# Reading a nanobody interface with Immunity protein 53

Target, Immunity protein 53 from Hyphomicrobiales (possibly one domain of it): MDLRWSINLLEDGAVVTQDGEYLGTWGIDESDAIYEFTPDGAADPLLCSGFVKFLCDHIKQWHSQQQSGGA

Starting nanobody: QVQLVESGGGLVQPGGSLRLSCAASGSISGIVLMGWYRQAPGEQRESVASMPLNGVTEYADSVKGRFTISRDNAKNTVALQMNSLKPEDTAVYYCHAYRRVRGRREYYWGQGTQVTVSS

In silico complex, binder last:
Amino acid sequence: MDLRWSINLLEDGAVVTQDGEYLGTWGIDESDAIYEFTPDGAADPLLCSGFVKFLCDHIKQWHSQQQSGGA
Amino acid sequence: QVQLVESGGGLVQPGGSLRLSCAASGSISGIVLMGWYRQAPGEQRESVASMPLNGVTEYADSVKGRFTISRDNAKNTVALQMNSLKPEDTAVYYCHAYRRVRGRREYYWGQGTQVTVSS
């Protein structure tokens, strides 16, 4: 399946960029209220939102900072 | 260990306004997000607005431009200003807090406050 967005939240819980880079996992919390993102290799969620679309925005901003900091 | 108390609900005519308030007390250090959710009879609970501690406010598309979430850090209170109310906004509104302390994630809900928009 083509990856449509700069950040894609896949049904199996994977988070991938449009180019197919794996960033980590996402899910909704046990109270069905908060969407969370855990970067690959992290023990705990890093980013959260009550809305999936804003979680994607947060992941995009975070990933952009990782690339500029790592350049 | 966190208590959330909502207030400000009521009956209002279409086009009217209400201001909801949610005060957090108890072990409130570690709250990273507070927000408002709503549930109408027979429907799933939906997110309305969220206020991350150090982030940008977020809104459902259905309320954007009509509702404004705000926070008073001194009182650990979030408010939801609801303008241009419509009958479809009728629901029980719940305050929610997301807390993270020492690797534990905790979720708190208020009791809910009824908002009814009707002629």

The target site includes an acidic loop (D29, E30, S31, D32, A33, I34), strand residues E36, C48 and S49, further loop residues D44, P45, G50 and F51, and helical residues K53, F54 and H58.

All structures and binding effects here are computed predictions, not experimental measurements. Numbering runs sequentially along each chain rather than following an antibody scheme. Every substitution is made in the binder, on the running best, which is initially the starting nanobody.

## 1. H96→K and Y98→N

Problem: In CDR3, H96 rests against target A33 and I34, while Y98 touches target I34 and C48 and hydrogen-bonds to E36. What do H96→K and Y98→N do together?

Solution: The mutant is predicted to bind far worse, and no reliable bound arrangement emerges. Removing both rings probably uncovers hydrophobic target I34, though neither substitution can be singled out.

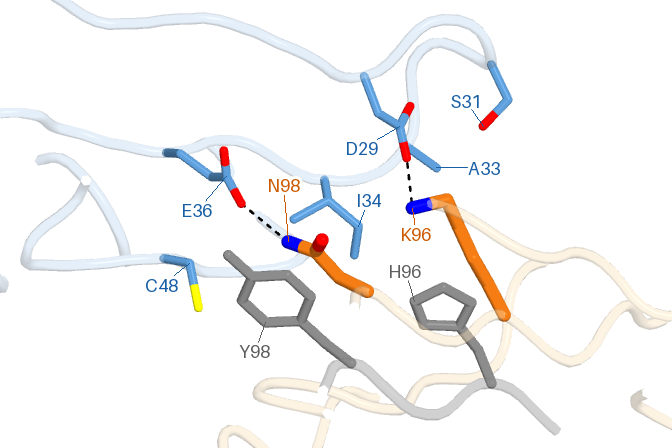
H96→K and Y98→N near target A33, I34, E36 and C48, with old side chains gray, new ones orange and target residues blue. Each close-up shows one of several predicted models, with close polar atoms joined by dashes; a bond that most other predictions lack is treated as absent in the text.

## 2. E58→Y

Problem: E58 in CDR2 hydrogen-bonds to target S49 and H58 and lies against target F51 and F54. How does E58→Y fare?

Solution: The modelled interface deteriorates sharply, leaving the binder's placement uncertain. Tyrosine may be too bulky here and unable to reproduce the carboxylate's hydrogen bonds.

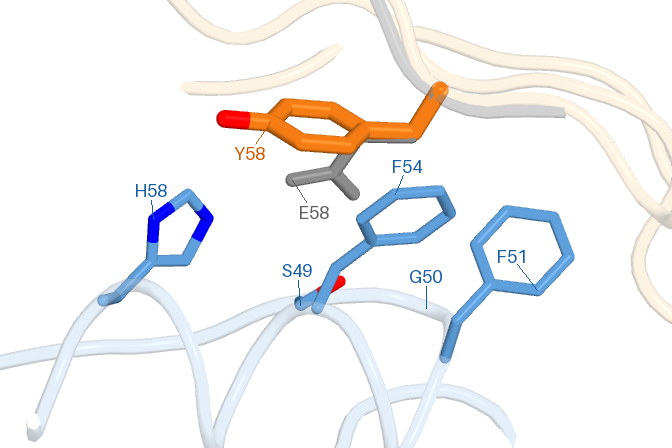
E58→Y laid onto the earlier pose, near target S49, F51, F54 and H58.

## 3. Y59→F

Problem: Y59 in CDR2 only grazes target F51 and F54. What follows when Y59→F removes its hydroxyl?

Solution: Predicted binding is essentially unchanged, and Y59 stays. Phenylalanine grazes the same residues, suggesting that the hydroxyl contributes little.

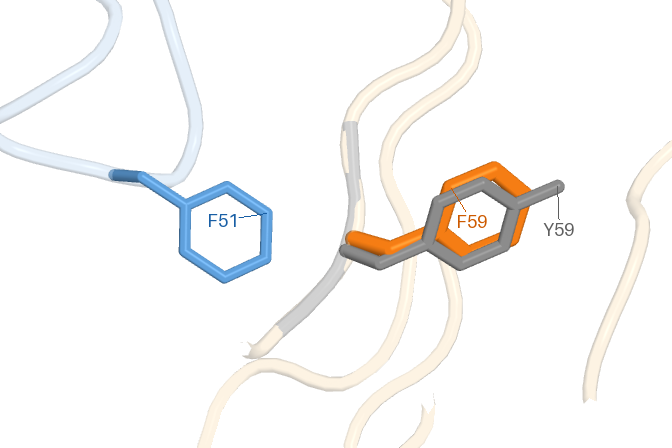
Y59→F beside target F51.

## 4. E58→I and R100→L

Problem: E58 bonds to target S49 and H58, and R100 in CDR3 hydrogen-bonds to the backbone of target P45. What happens with the hydrophobic pair E58→I and R100→L?

Solution: The pair is predicted to diminish binding greatly, with no dependable pose. Neither new side chain can hydrogen-bond, a plausible cause, but their effects cannot be separated.

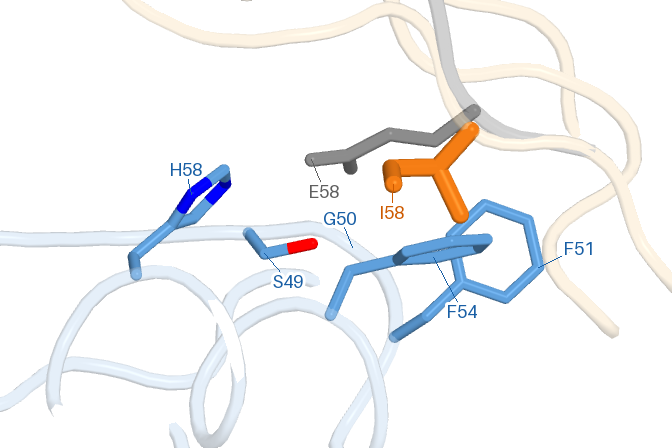
E58→I laid onto the earlier pose, near target S49, F51, F54 and H58.

## 5. L33→Y

Problem: L33 in CDR1 sits against target I34. What does the larger ring of L33→Y do?

Solution: Predicted binding stays about level, so L33 remains. Tyrosine reaches target I34, C48 and S49, while binder Y107 loses touch with target E30. The gains and the loss may cancel.

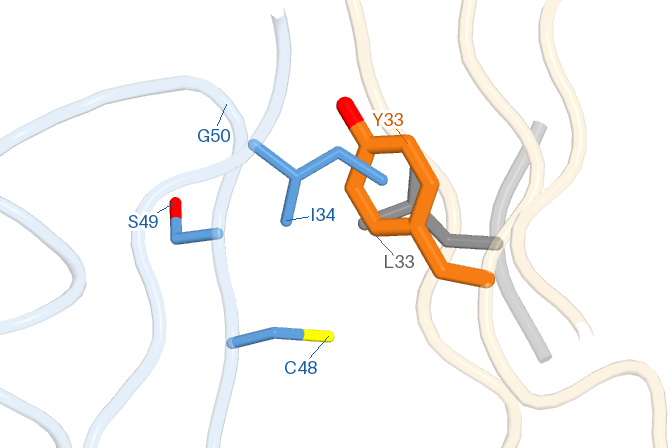
L33→Y near target I34, C48, S49 and G50.

## 6. P52→Y

Problem: P52 in CDR2 has no persistent contact with the target. How does P52→Y fare?

Solution: It is predicted to boost binding, and this mutant becomes the running best. Y52 hydrogen-bonds to the backbone of target C48 and leans on target H58. The longer side chain apparently spans a gap that proline cannot.

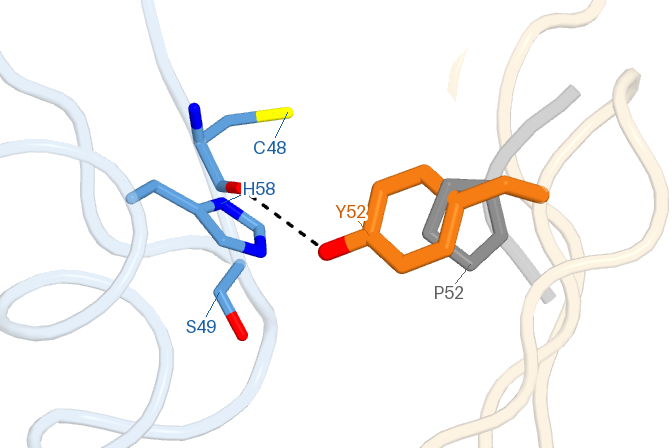
P52→Y near target C48, S49 and H58.

## 7. M34→T and Y98→F

Problem: M34 in CDR1 makes no lasting target contact, while Y98 touches target I34 and C48 and bonds to E36. What comes of M34→T with Y98→F?

Solution: The modelled interface improves, and both substitutions join the running best. T34 remains off the target, and F98 keeps the packing without the hydrogen bond.

Elsewhere, binder R45 gains a bond to the backbone of target D32, H96 gains one to target S31, and L33 settles against target I34. Binder R100 loses its bond to target P45, and R105 its packing against target E36. A subtle repositioning toward the acidic loop may explain the gain, but neither substitution earns credit alone.

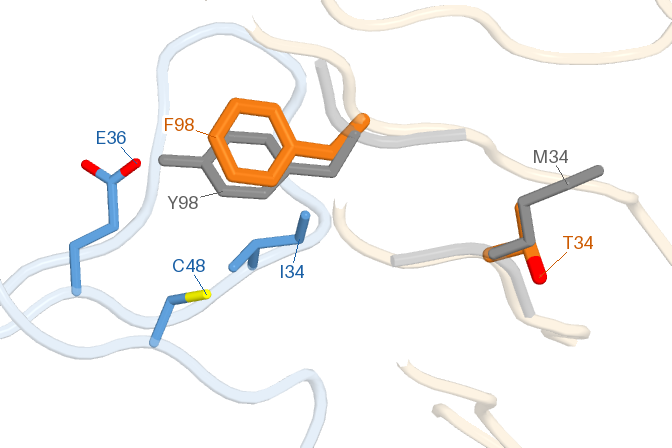
Y98→F and M34→T with target I34, E36 and C48.

## 8. R105→N and Y107→N

Problem: In CDR3, R105 forms a salt bridge with target D44 and touches P45. Binder Y107 lies across target D29, E30, S31 and I34 and hydrogen-bonds to E36. What do R105→N and Y107→N do?

Solution: This mutant is predicted to bind much worse. N105 hydrogen-bonds to target E36, and N107 to target D29 and S31. Other polar contacts appear too, but the salt bridge to target D44 goes, and binder H96 and W109 lose their bonds to target S31. The new bonds seemingly cannot replace the lost charge and broad packing.

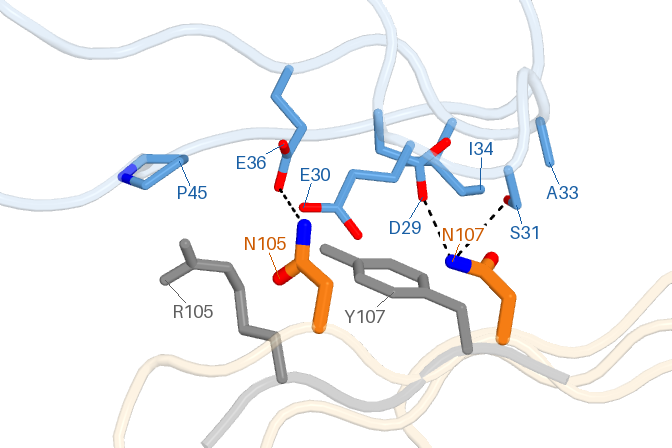
Y107→N and R105→N near target D29, E30, S31, E36 and P45.

## 9. E58→K

Problem: E58 bonds to target S49 and H58, beside target F51 and F54. What does the charge reversal E58→K do?

Solution: It is predicted to diminish binding severely, and no trustworthy pose results. Lysine cannot accept hydrogen bonds as glutamate does, and nearby target K53 may repel it.

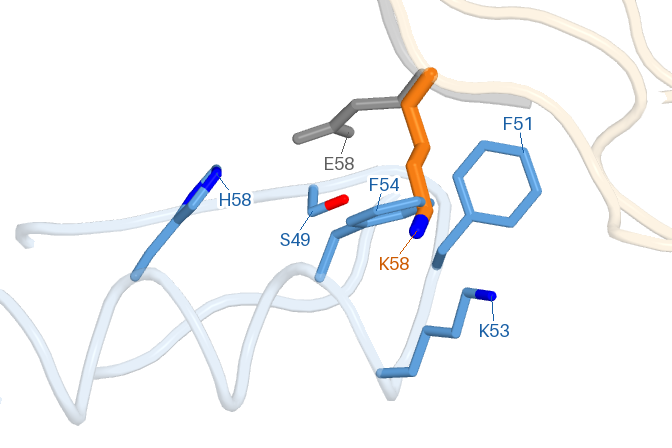
E58→K laid onto the earlier pose, near target S49, K53, F54 and H58.

## 10. Y107→N

Problem: Y107 covers the target's acidic loop and bonds to target E36. How does Y107→N fare alone?

Solution: The modelled interface deteriorates. N107 touches and hydrogen-bonds to target D32 instead. Binder L33, R45 and H96 lose contacts with that loop, although Y52 and R100 gain others elsewhere. The broad ring probably helps seat the binder.

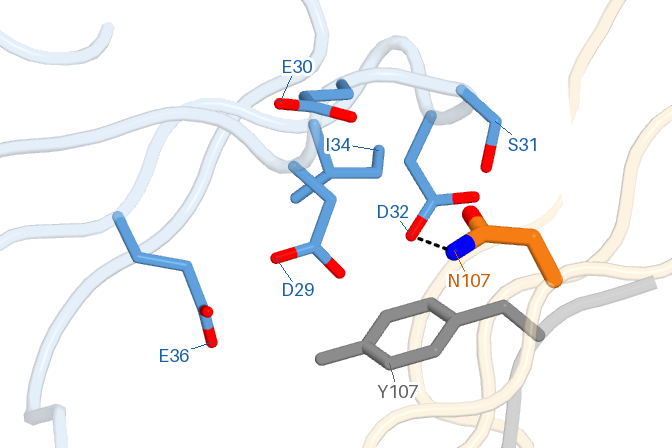
Y107→N near target D29, E30, S31, D32, I34 and E36.

## 11. T57→R

Problem: T57 in CDR2 has no consistent partner on the target. What is the effect of T57→R?

Solution: The mutant is predicted to bind worse. R57 finds no partner either, so the contacts do not explain the result.

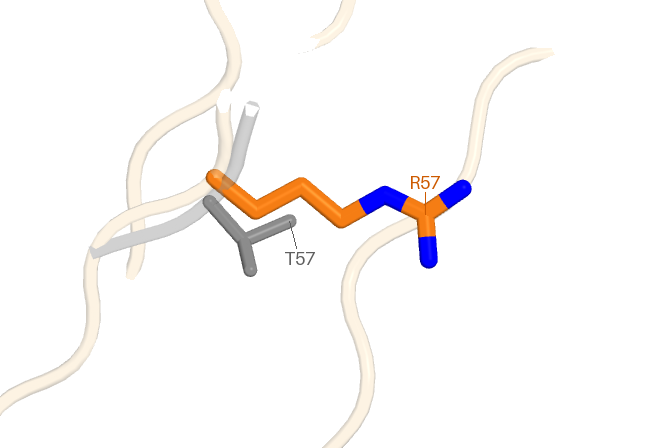
T57→R, with no target residue close enough to draw.

## 12. E58→H and Y59→I

Problem: E58 bonds to target S49 and H58, while Y59 brushes target F51 and F54. What happens with E58→H and Y59→I?

Solution: The modelled interface deteriorates greatly, and the binder cannot be placed reliably. Y59→I may contribute, but every mutant lacking E58 fares similarly, which points to the missing carboxylate.

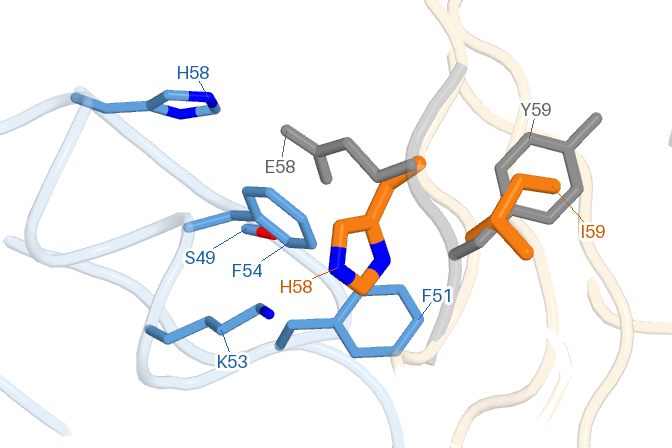
E58→H and Y59→I laid onto the earlier pose, near target S49, F51, F54 and H58.

## 13. R105→N

Problem: R105 pairs with target D44 and rests on target P45. How does R105→N fare alone?

Solution: This single substitution is predicted to diminish binding sharply. N105 merely skims target E36 and P45, and binder H96 and W109 lose their bonds to target S31. Engaging target D44 likely takes arginine's length and positive charge.

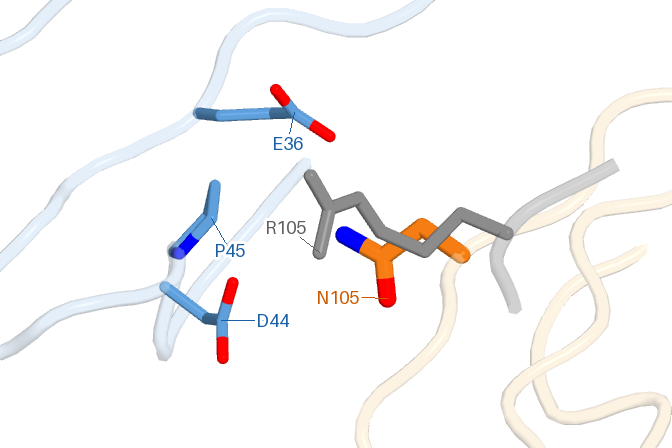
R105→N near target E36, D44 and P45.

## 14. I31→F

Problem: I31 in CDR1 makes no stable target contact. What does I31→F do?

Solution: The mutant is predicted to bind worse. F31 also stays off the target. Binder Y52 gains a bond to target S49, but F98 loses target C48, and Y107 loses target I34 and E36. The larger ring may disturb CDR3 indirectly.

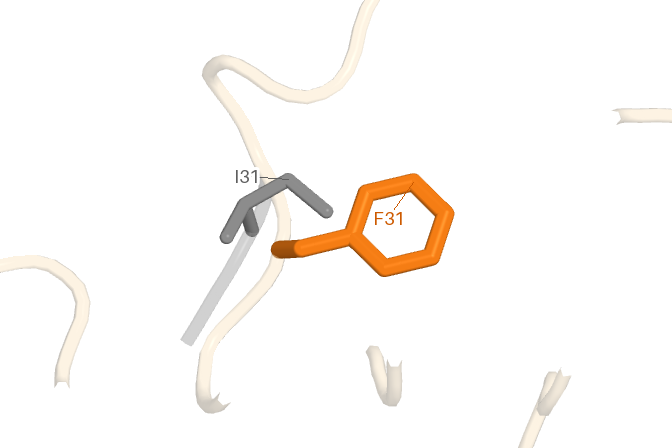
I31→F, with no target residue close enough to draw.

## 15. V32→I

Problem: V32 in CDR1 does not steadily engage the target. What follows when V32→I adds a carbon?

Solution: The modelled interface deteriorates. I32 gains no contact, and binder R45 loses its bond to the backbone of target D32. How that loss arises is unclear from the contacts.

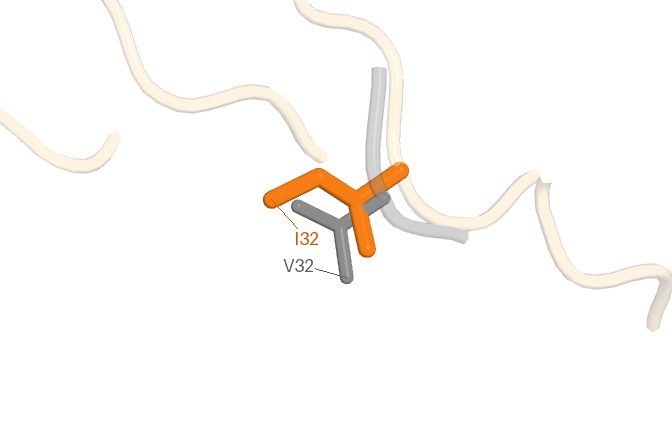
V32→I, with no target residue close enough to draw.

## 16. L33→I

Problem: L33 now sits against target I34 and S49. How does the isomer swap L33→I fare?

Solution: The mutant is predicted to bind far worse. I33 only brushes target I34, C48 and S49. Binder Y52 loses target H58, although W109 gains packing against target S31. Since tyrosine is tolerated here in mutant 5, the likely trouble is isoleucine's branching next to the backbone rather than its volume.

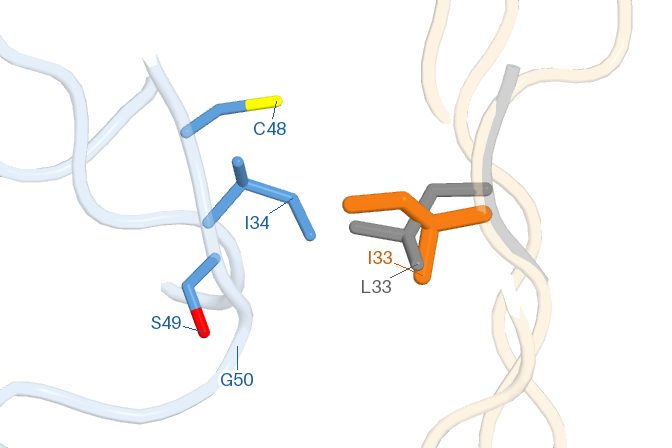
L33→I near target I34, C48, S49 and G50.

## The overall best and what the target wants

Mutant 7, carrying M34→T, P52→Y and Y98→F, is the overall best. It is predicted to bind far better than the starting nanobody, and confidence in its modelled interface is moderate.

Final sequence: QVQLVESGGGLVQPGGSLRLSCAASGSISGIVLTGWYRQAPGEQRESVASMYLNGVTEYADSVKGRFTISRDNAKNTVALQMNSLKPEDTAVYYCHAFRRVRGRREYYWGQGTQVTVSS

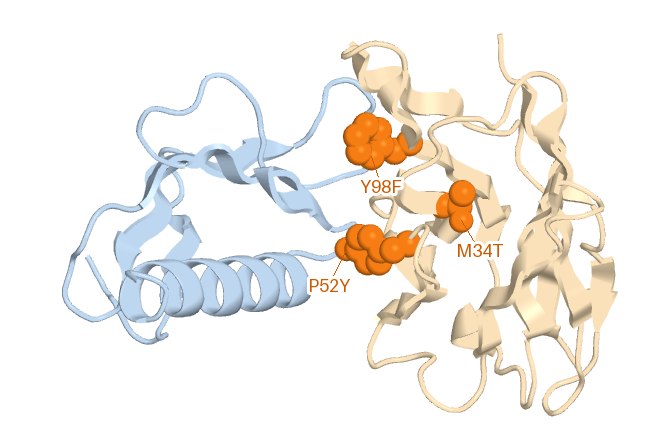
The final complex, with the target pale blue, the binder pale orange and the side chains from M34→T, P52→Y and Y98→F as orange spheres.

In CDR2, the predictions favor glutamate at 58 for hydrogen bonds to target S49 and H58, and tyrosine at 52 to reach target C48 and H58. In CDR3, they favor a long, positive arginine at 105 facing target D44, and a broad tyrosine at 107 across the acidic loop. Around target I34, they favor binder L33 and the rings of H96 and F98, although those rings are changed only in double mutants.

The binder's framework adds contacts that no mutant tests directly: Y37, R45 and W109 meet the acidic loop, S47 and A60 meet target F51, and D61 pairs with target K53.

The predictions argue against replacing binder E58, shortening R105 or Y107 to asparagine, removing the rings at 96 and 98 together, or placing isoleucine at 33. They also disfavor the larger side chains tried at binder positions 31, 32 and 57, even though none steadily touches the target.